# Reading the interface of a minibinder against a DNA repair methyltransferase

The starting design was a 93-residue minibinder that laid two helices against methylated-DNA--[protein]-cysteine S-methyltransferase from a Planctomycetota bacterium.

Target sequence: MDLDQFCLRHRLGPAKEVELARNRVQLSQLPEYLAGRRTVFDLPLDLTGTPFQRRCWQALLQIPFGETCTYAQLACALGMAPGAARAVGQANGANPVPVIVPCHRVVASVGLGGYAGGLDLKRRLLELEGVSPHTL

Starting binder sequence: PRIPAWFLRQIPRLLDRVESGEISPRRLAFLLAAAADGRRRPGSRLAPEVAREALRRLRRRPGGRSPRSRELARFLEAMARDPRAVDALFRNV

Co-folded model of the target and the binder:
């Protein structure tokens, strides 16, 4: 998947977030990740959203490459009841910078759950990170 | 099923929030039990393991003997002994 197609599929703003990371992501970091050579992104992020959305996205950034958690576990980490798993999922769907903010690392208790770029892409990202479908 | 390492690393931050009063001891114990295996129900098979991990971290903290920490420890100790204790401790009547 090339960078332009990736940005279109994830509805990234054409200039704002991509341009802030331009010298690092467009030239090296995202291609390196997609090739399996990078596990951590080093770029500035300006994530606009509600206070709740920003808390969710900050928690996502702490999930390491190759690790996952469930929506309920993410809600718990935020100090919220398990019923908030739906609200957490909605915040994940509103993620302005998929992959770099790793919402694909949050799964349902059974199965993948949802993903704005489609479940095929979510599965491929998790496989790239060494997460077997059998362990989900 | 295993408890994700990332989730266990969140426990110290949650303990800080109990100490500050942002989350009650009872509420945190319930949240940990409900999240243990990624399901929404308390009393999961992993709840005792999560309780033991949380207790280990709680007991090593400088504030681990505070009234709020002692209250939390009582809930976690009950969870560690019996996964069904969560249902009894949080049941609405």
């Amino acid at each position: 998947m090339d960078l332009d197609q990736f940005c279109l599929r994830h509805r990234l703003g054409p200039a704002k977030e991509v341009e802030l990371a331009r010298n690092r992501v467009q030239l090296s970091q995202l291609p390196e990740y997609l090739a399996g050579r990078r596990t951590v992104f080093d770029l500035p992020l300006d994530l606009t959203g509600t206070p709740f959305q920003r808390r969710c996205w900050q928690a996502l950034l702490q999930i390491p490459f190759g690790e996952t958690c469930t929506y309920a576990q993410l809600a718990c980490a935020l100090g919220m009841a398990p019923g908030a798993a739906r609200a957490v999922g909605q915040a994940n769907g509103a993620n302005p910078v998929p992959v770099i903010v790793p919402c694909h690392r949050v799964v349902a208790s059974v199965g993948l759950g949802g993903y704005a770029g489609g479940l095929d892409l979510k599965r491929r990202l998790l496989e790239l990170e060494g997460v077997s479908p059998h362990t989900l | 099923p295993r408890i994700p390492a990332w989730f266990l690393r969140q426990i110290p931050r949650l303990l800080d929030r109990v100490e500050s009063g942002e989350i009650s001891p009872r509420r945190l114990a319930f949240l940990l039990a409900a999240a243990a295996d990624g399901r929404r129900r308390p009393g999961s098979r992993l709840a005792p393991e999560v309780a033991r991990e949380a207790l280990r971290r709680l007991r090593r903290r400088p504030g681990g003997r505070s009234p709020r920490s002692r209250e939390l420890a009582r809930f976690l100790e009950a969870m560690a002994r019996d996964p069904r204790a969560v249902d009894a401790l949080f049941r609405n009547v």

In binder helix 1, W6 nestled among target I63, P64, C69, L74 and A77 and made hydrogen bonds with target Q62 and E67. Binder R9 formed a salt bridge with target E67, while binder F7, Q10 and L14 lay along the target helix bearing Q73, C76 and A77. In binder helix 2, A35 met the same target helix, and binder L31 and A34 covered target G79 to P82. Binder R40, in the following loop, also touched target P82.

All structures and binding outcomes here were computed, with no experimental backing. Each candidate carried mutations in the binder and was compared with the baseline, the best design up to that point.

## The surface around target Q73 and C76

The first candidate changed G to L at position 38, which on this prediction made binding weaker. The loop glycine had grazed target T70, A72, Q73 and S109, and the mutant could not be placed reliably. Leucine may have been too bulky there, or less suited to the bend of the loop.

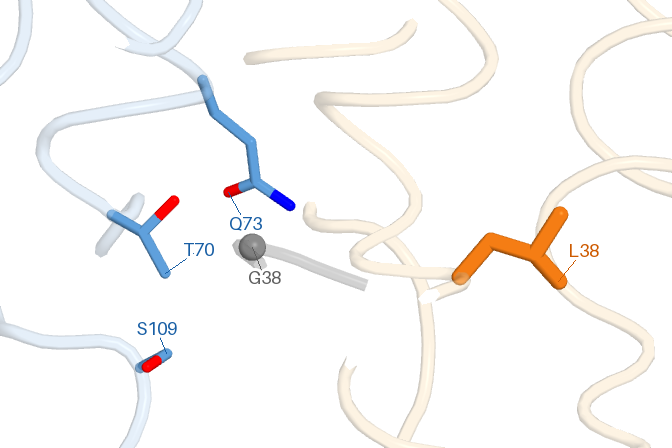
G to L at position 38, overlaid on the earlier pose, with the old residue in gray, the new one in orange and target T70, Q73 and S109 in blue. The close-ups each come from a single predicted structure, whose polar contacts are dashed; only those that persist from model to model count as bonds in the text.

With Q to R at position 10 and R to I at position 40 in place, predicted binding was weaker than for the baseline. Binder Q10 had rested on target A77, and binder R40 on target P82. No dependable arrangement emerged for the mutant, and neither mutation could be blamed alone.

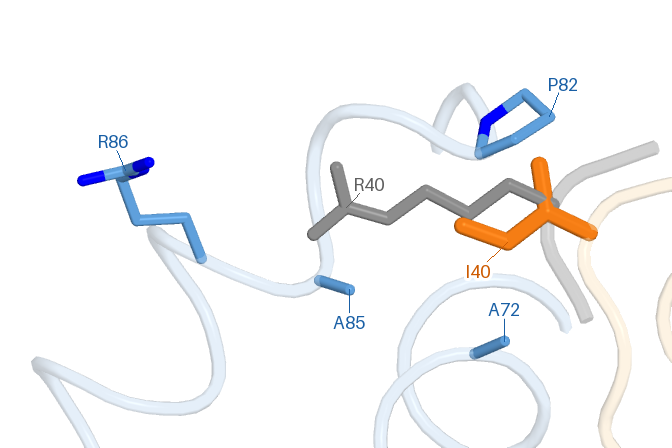
R to I at position 40, with target A72, P82, A85 and R86.

Following W to F at position 6 and A to P at position 36, computed affinity decreased. The new placement was uncertain, but both mutations had plausible costs. Phenylalanine was smaller and lacked the ring NH with which tryptophan could bond to the backbone of target Q62. Proline, replacing an alanine that only brushed target Q73, may have distorted helix 2.

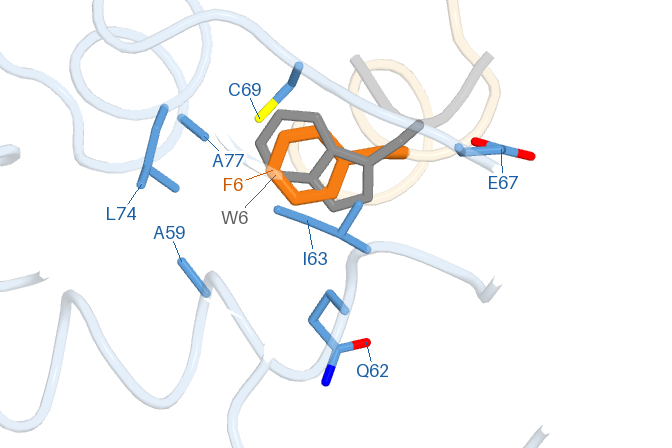
W to F at position 6, with target Q62, I63, E67, C69, L74 and A77.

The next model carried L to D at position 32, which appeared to impair binding severely. The leucine had made only slight contact with target C76, and the mutant had no trustworthy fit. The contacts did not explain so large a loss; perhaps a charge disturbed the binder's own hydrophobic packing.

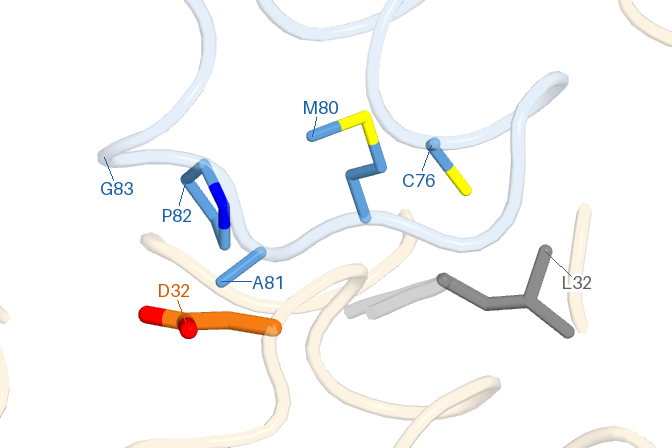
L to D at position 32, overlaid on the earlier pose, with target C76, M80, A81 and P82.

Changing A to L at position 35 was predicted to weaken binding. The alanine had sat against target Q73 and C76, its backbone hydrogen-bonded to that glutamine. The mutant's position was unresolved, but a larger side chain probably prevented so close an approach. The starting design remained the baseline.

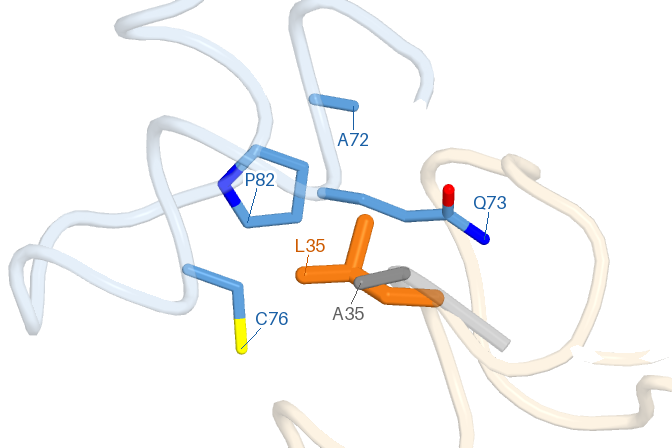
A to L at position 35, with target A72, Q73, C76 and P82.

## Helix 2 and the loop beside target P82

With F to Y at position 30 and L to M at position 31, modelled binding was much stronger than for the baseline. Binder Y30 settled against target P82, which the phenylalanine had only skimmed. Binder M31 kept the contacts with target G79 and M80 and exchanged target A81 for C76. An aromatic ring against proline and a flexible methionine on an uneven surface were both plausible gains, though their shares could not be separated. Both mutations entered the baseline.

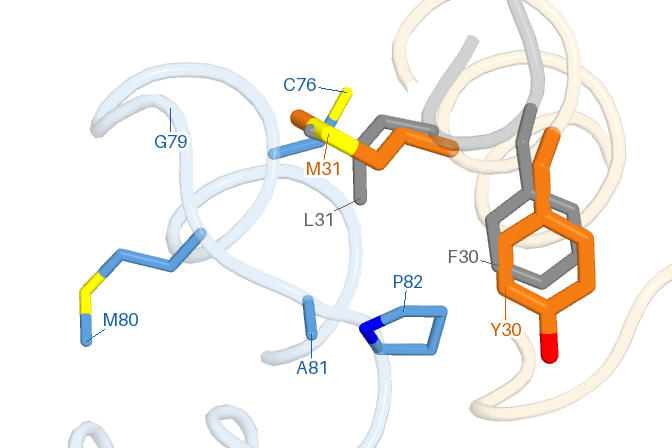
F to Y at position 30 and L to M at position 31, with target C76, G79, M80, A81 and P82.

After R to G at position 40, predicted affinity increased. In the updated baseline, the arginine had touched target P82 and A85 but also lay near the positively charged target R86. Glycine kept only faint contact with target A72 and P82. Relief of repulsion, a freer loop, or both may have outweighed the lost packing. G40 was carried forward.

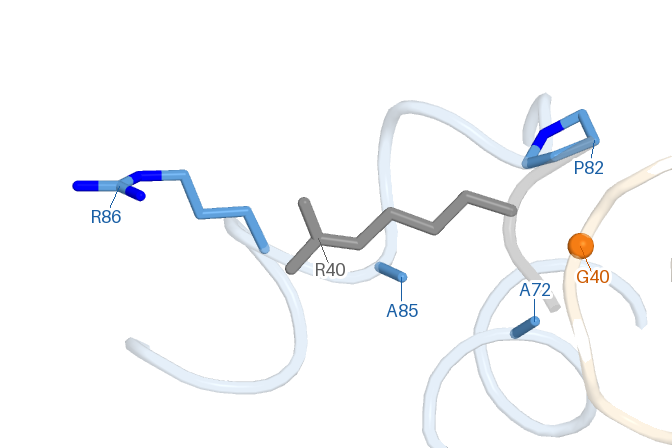
R to G at position 40, with target A72, P82, A85 and R86.

Modelled together, G to R at position 43 and V to L at position 93 appeared to leave binding about the same. Neither loop position had a lasting contact with the target before or after, and the mutations were not kept.

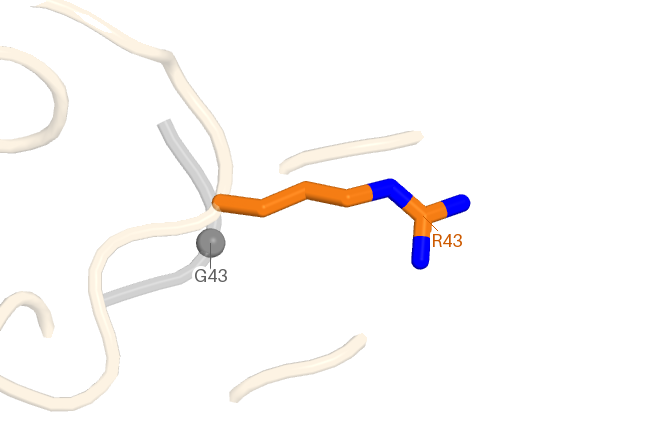
G to R at position 43, with no target residue near enough to show.

On the next prediction, G to F at position 40 made binding much weaker. The ring pressed against target A72, C76 and P82, but binder M31 lost its contact with target M80, and binder A34 lost target P82. The added bulk seemed to have won local contacts at the expense of the seating of helix 2.

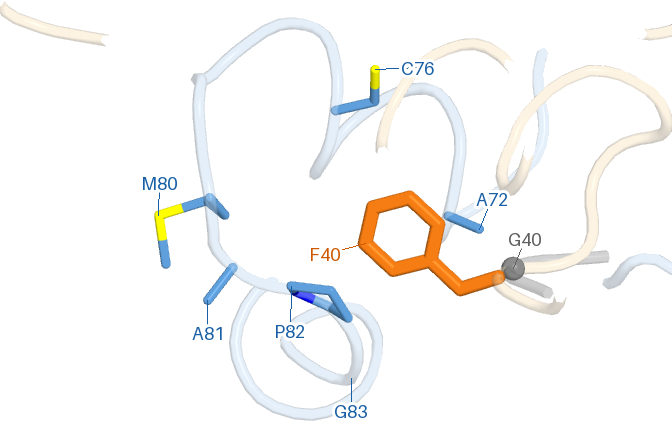
G to F at position 40, with target A72, C76, M80 and P82.

## The edges of the interface and the outlying loops

With Q to E at position 10 and R to Y at position 27 in place, expected binding fell far below the baseline. Binder Q10 had leaned on target A77, and binder R27 had just reached target A81. The mutant found no reliable placement. A carboxylate beside a nonpolar alanine may have been costly, but the tyrosine could also have contributed.

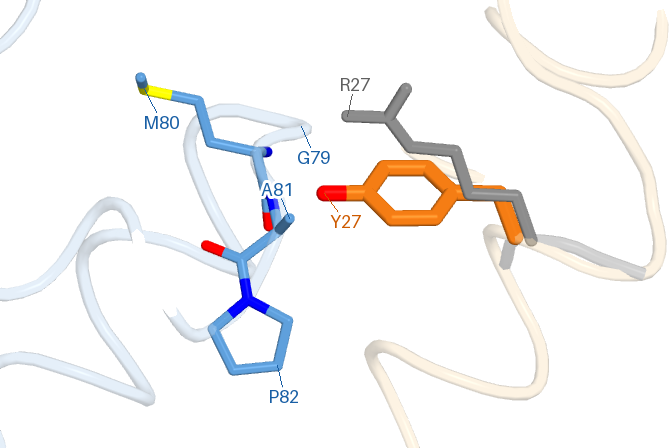
R to Y at position 27, overlaid on the earlier pose, with target G79, M80, A81 and P82.

Following N to D at position 92, computed affinity was essentially maintained. Neither residue engaged the target steadily from this spot near the end of the binder chain, and the baseline stood.

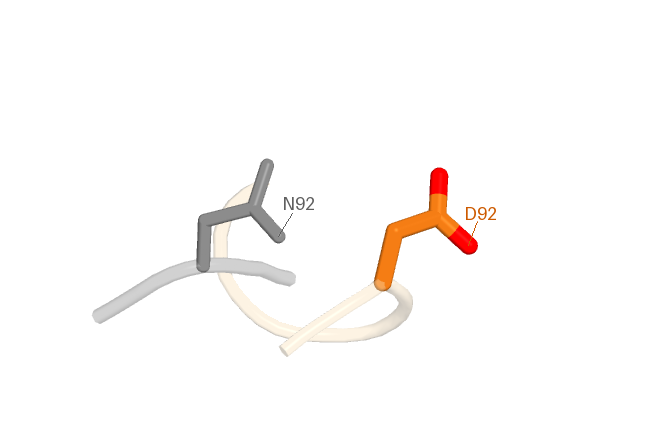
N to D at position 92, with the earlier binder overlaid on the new pose and no target residue close enough to draw.

Another model combined G to R at position 40 with G to R at position 63, and the pair appeared to impair binding. The light touch of binder G40 on target A72 and P82 disappeared, and neither arginine held a stable target contact. This agreed with the earlier preference for glycine at position 40, although position 63 may also have mattered.

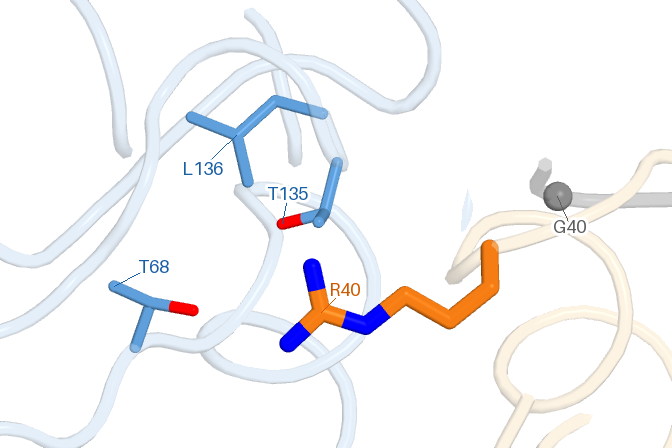
G to R at position 40, with the earlier binder overlaid on the new pose and target T68, T135 and L136 shown.

Changing P to F at position 4 was predicted to make little difference to binding. Both residues lay against target Q73, so the larger ring found no new partner. Proline stayed.

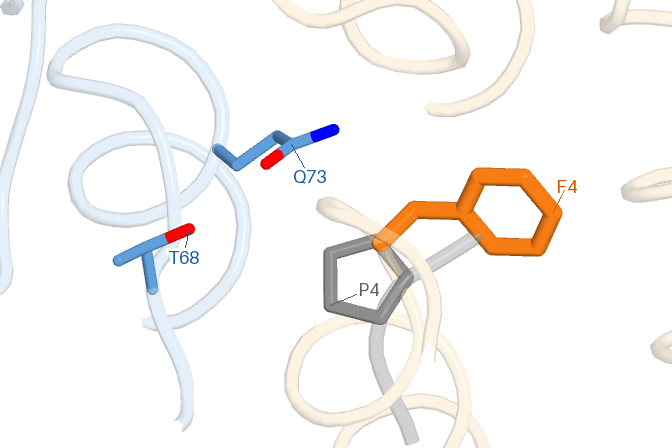
P to F at position 4, with target T68 and Q73.

With G to A at position 64 and R to E at position 84, modelled binding roughly matched the baseline. Both loop sites stayed out of sustained contact with the target, which probably explained why even a charge reversal was tolerated. Neither mutation was adopted.

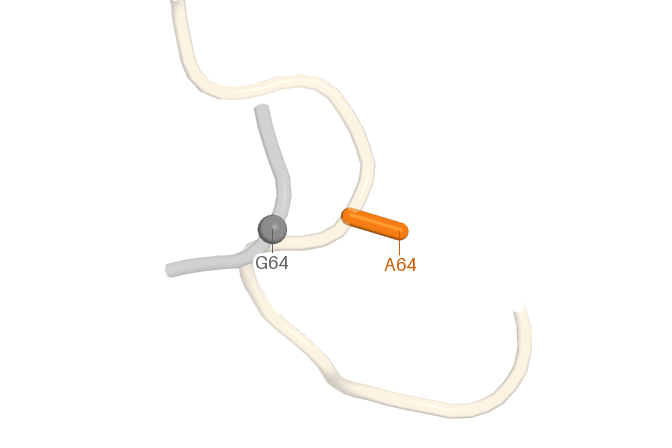
G to A at position 64, with no target residue within drawing range.

## The helices along target C76 to M80

After P to V at position 4 and R to Y at position 17, predicted affinity dropped sharply. Position 4 shifted its contact from target Q73 to C69. Binder Y17 touched target G79 but lacked the arginine's hydrogen bond to the backbone of target L78. That bond may have been worth more than escaping the like charge of target R55, though the valine's part was not isolated.

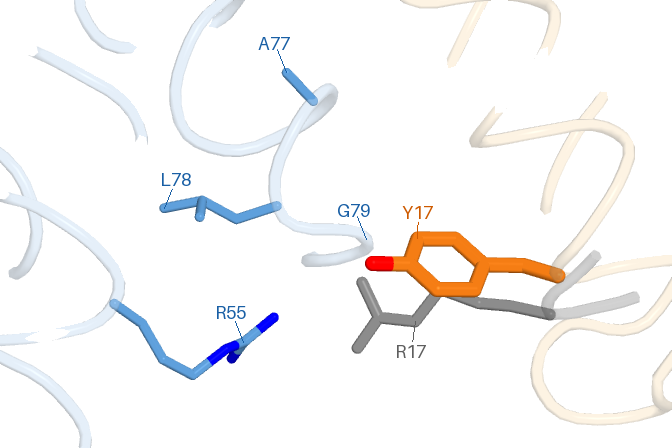
R to Y at position 17, with target R55, A77, L78 and G79.

When Q to M at position 10 and A to D at position 36 were modelled, they appeared to impair binding greatly. The glutamine had contacted target A77 and the alanine had grazed target Q73, but the mutant complex was too uncertain to read. Aspartate's poor fit to helices and the loss of the glutamine were both possible causes.

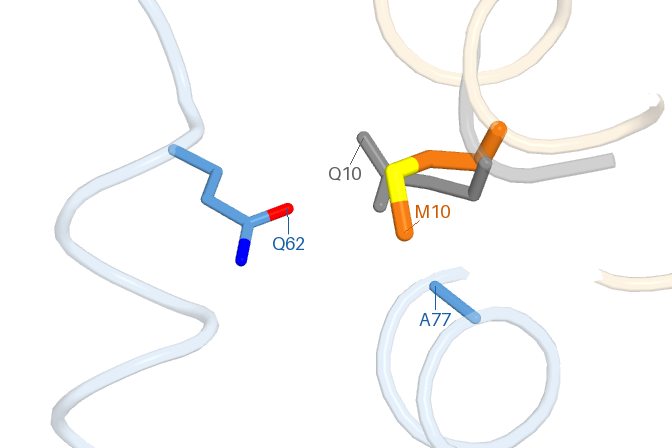
Q to M at position 10, with target Q62 and A77.

Together, R to A at position 17 and M to I at position 31 were predicted to make binding weaker. Alanine gave up the bond to target L78, and isoleucine kept target C76 and M80 but lost G79. Elsewhere, binder L14 lost target C76, while binder R13 gained a hydrogen bond to the backbone of target A77. The shorter side chains seemed to cover this patch less well.

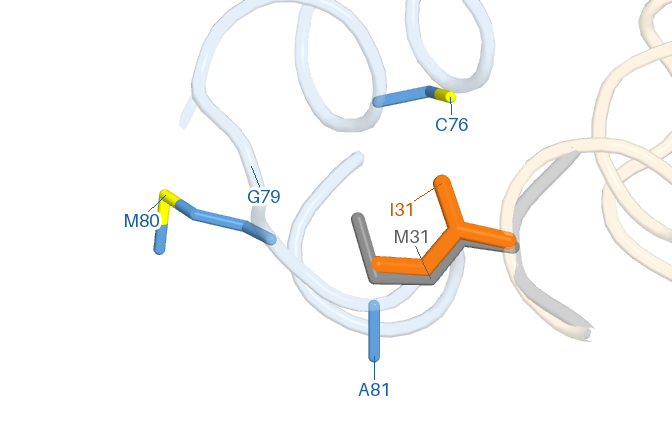
M to I at position 31, with target C76, G79, M80 and A81.

With R to E at position 27 and G to A at position 40 in place, computed binding was weaker than for the baseline. Position 27 lost its slight contact with target A81, while binder A40 rested on target P82. Even a methyl group may have been unwelcome in this loop, but the charge reversal could equally have been responsible.

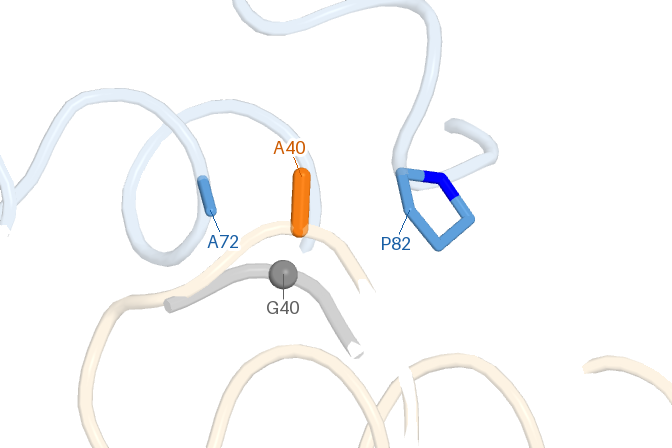
G to A at position 40, with target A72 and P82.

Following L to I at position 14 and L to Y at position 32, expected affinity decreased steeply. Binder I14 kept target A77 but lost C76, which binder Y32 now contacted more fully than its leucine had. That exchange hardly explained the size of the loss; the altered shapes may have upset packing between the binder's helices.

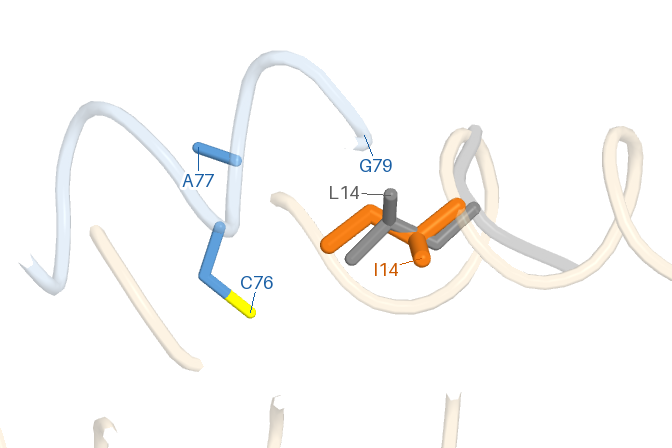
L to I at position 14, with target C76, A77 and G79.

## The whole interface

The best design carried F to Y at position 30, L to M at position 31 and R to G at position 40. It was predicted to bind far better than the start, with a confidently modelled interface.

Final binder sequence: PRIPAWFLRQIPRLLDRVESGEISPRRLAYMLAAAADGRGRPGSRLAPEVAREALRRLRRRPGGRSPRSRELARFLEAMARDPRAVDALFRNV

Some unmutated residues also changed their contacts. Binder I23 met target G79, the backbone of binder G38 hydrogen-bonded to target T70, and binder R39 lay against target S109. Binder R13 no longer bonded to target Q62.

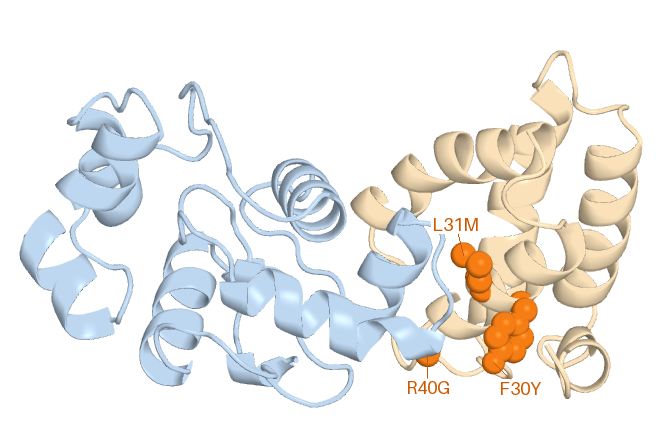
The final complex, with the target in pale blue, the binder in pale orange and the side chains that differed from the start as orange spheres.

The predictions favored a binder that covered target Q73 to P82 closely with mostly uncharged side chains. On helix 1, the best design retained a large aromatic at W6, hydrophobic F7 and L14, neutral Q10, and arginines at positions 9 and 17 reaching target E67 and the backbone of target L78. Every candidate that altered position 6, 10, 14 or 17 fared worse, although each also carried another mutation.

On helix 2 and the following loop, the predictions favored aromatic Y30 paired with flexible M31, leucine at position 32, a small alanine at 35, and glycines at 38 and 40. Mutations in loops away from the target offered no predicted gain. The changes to avoid were bulk at positions 35, 38 and 40, a negative charge at position 32, and probably a positive charge beside target R86.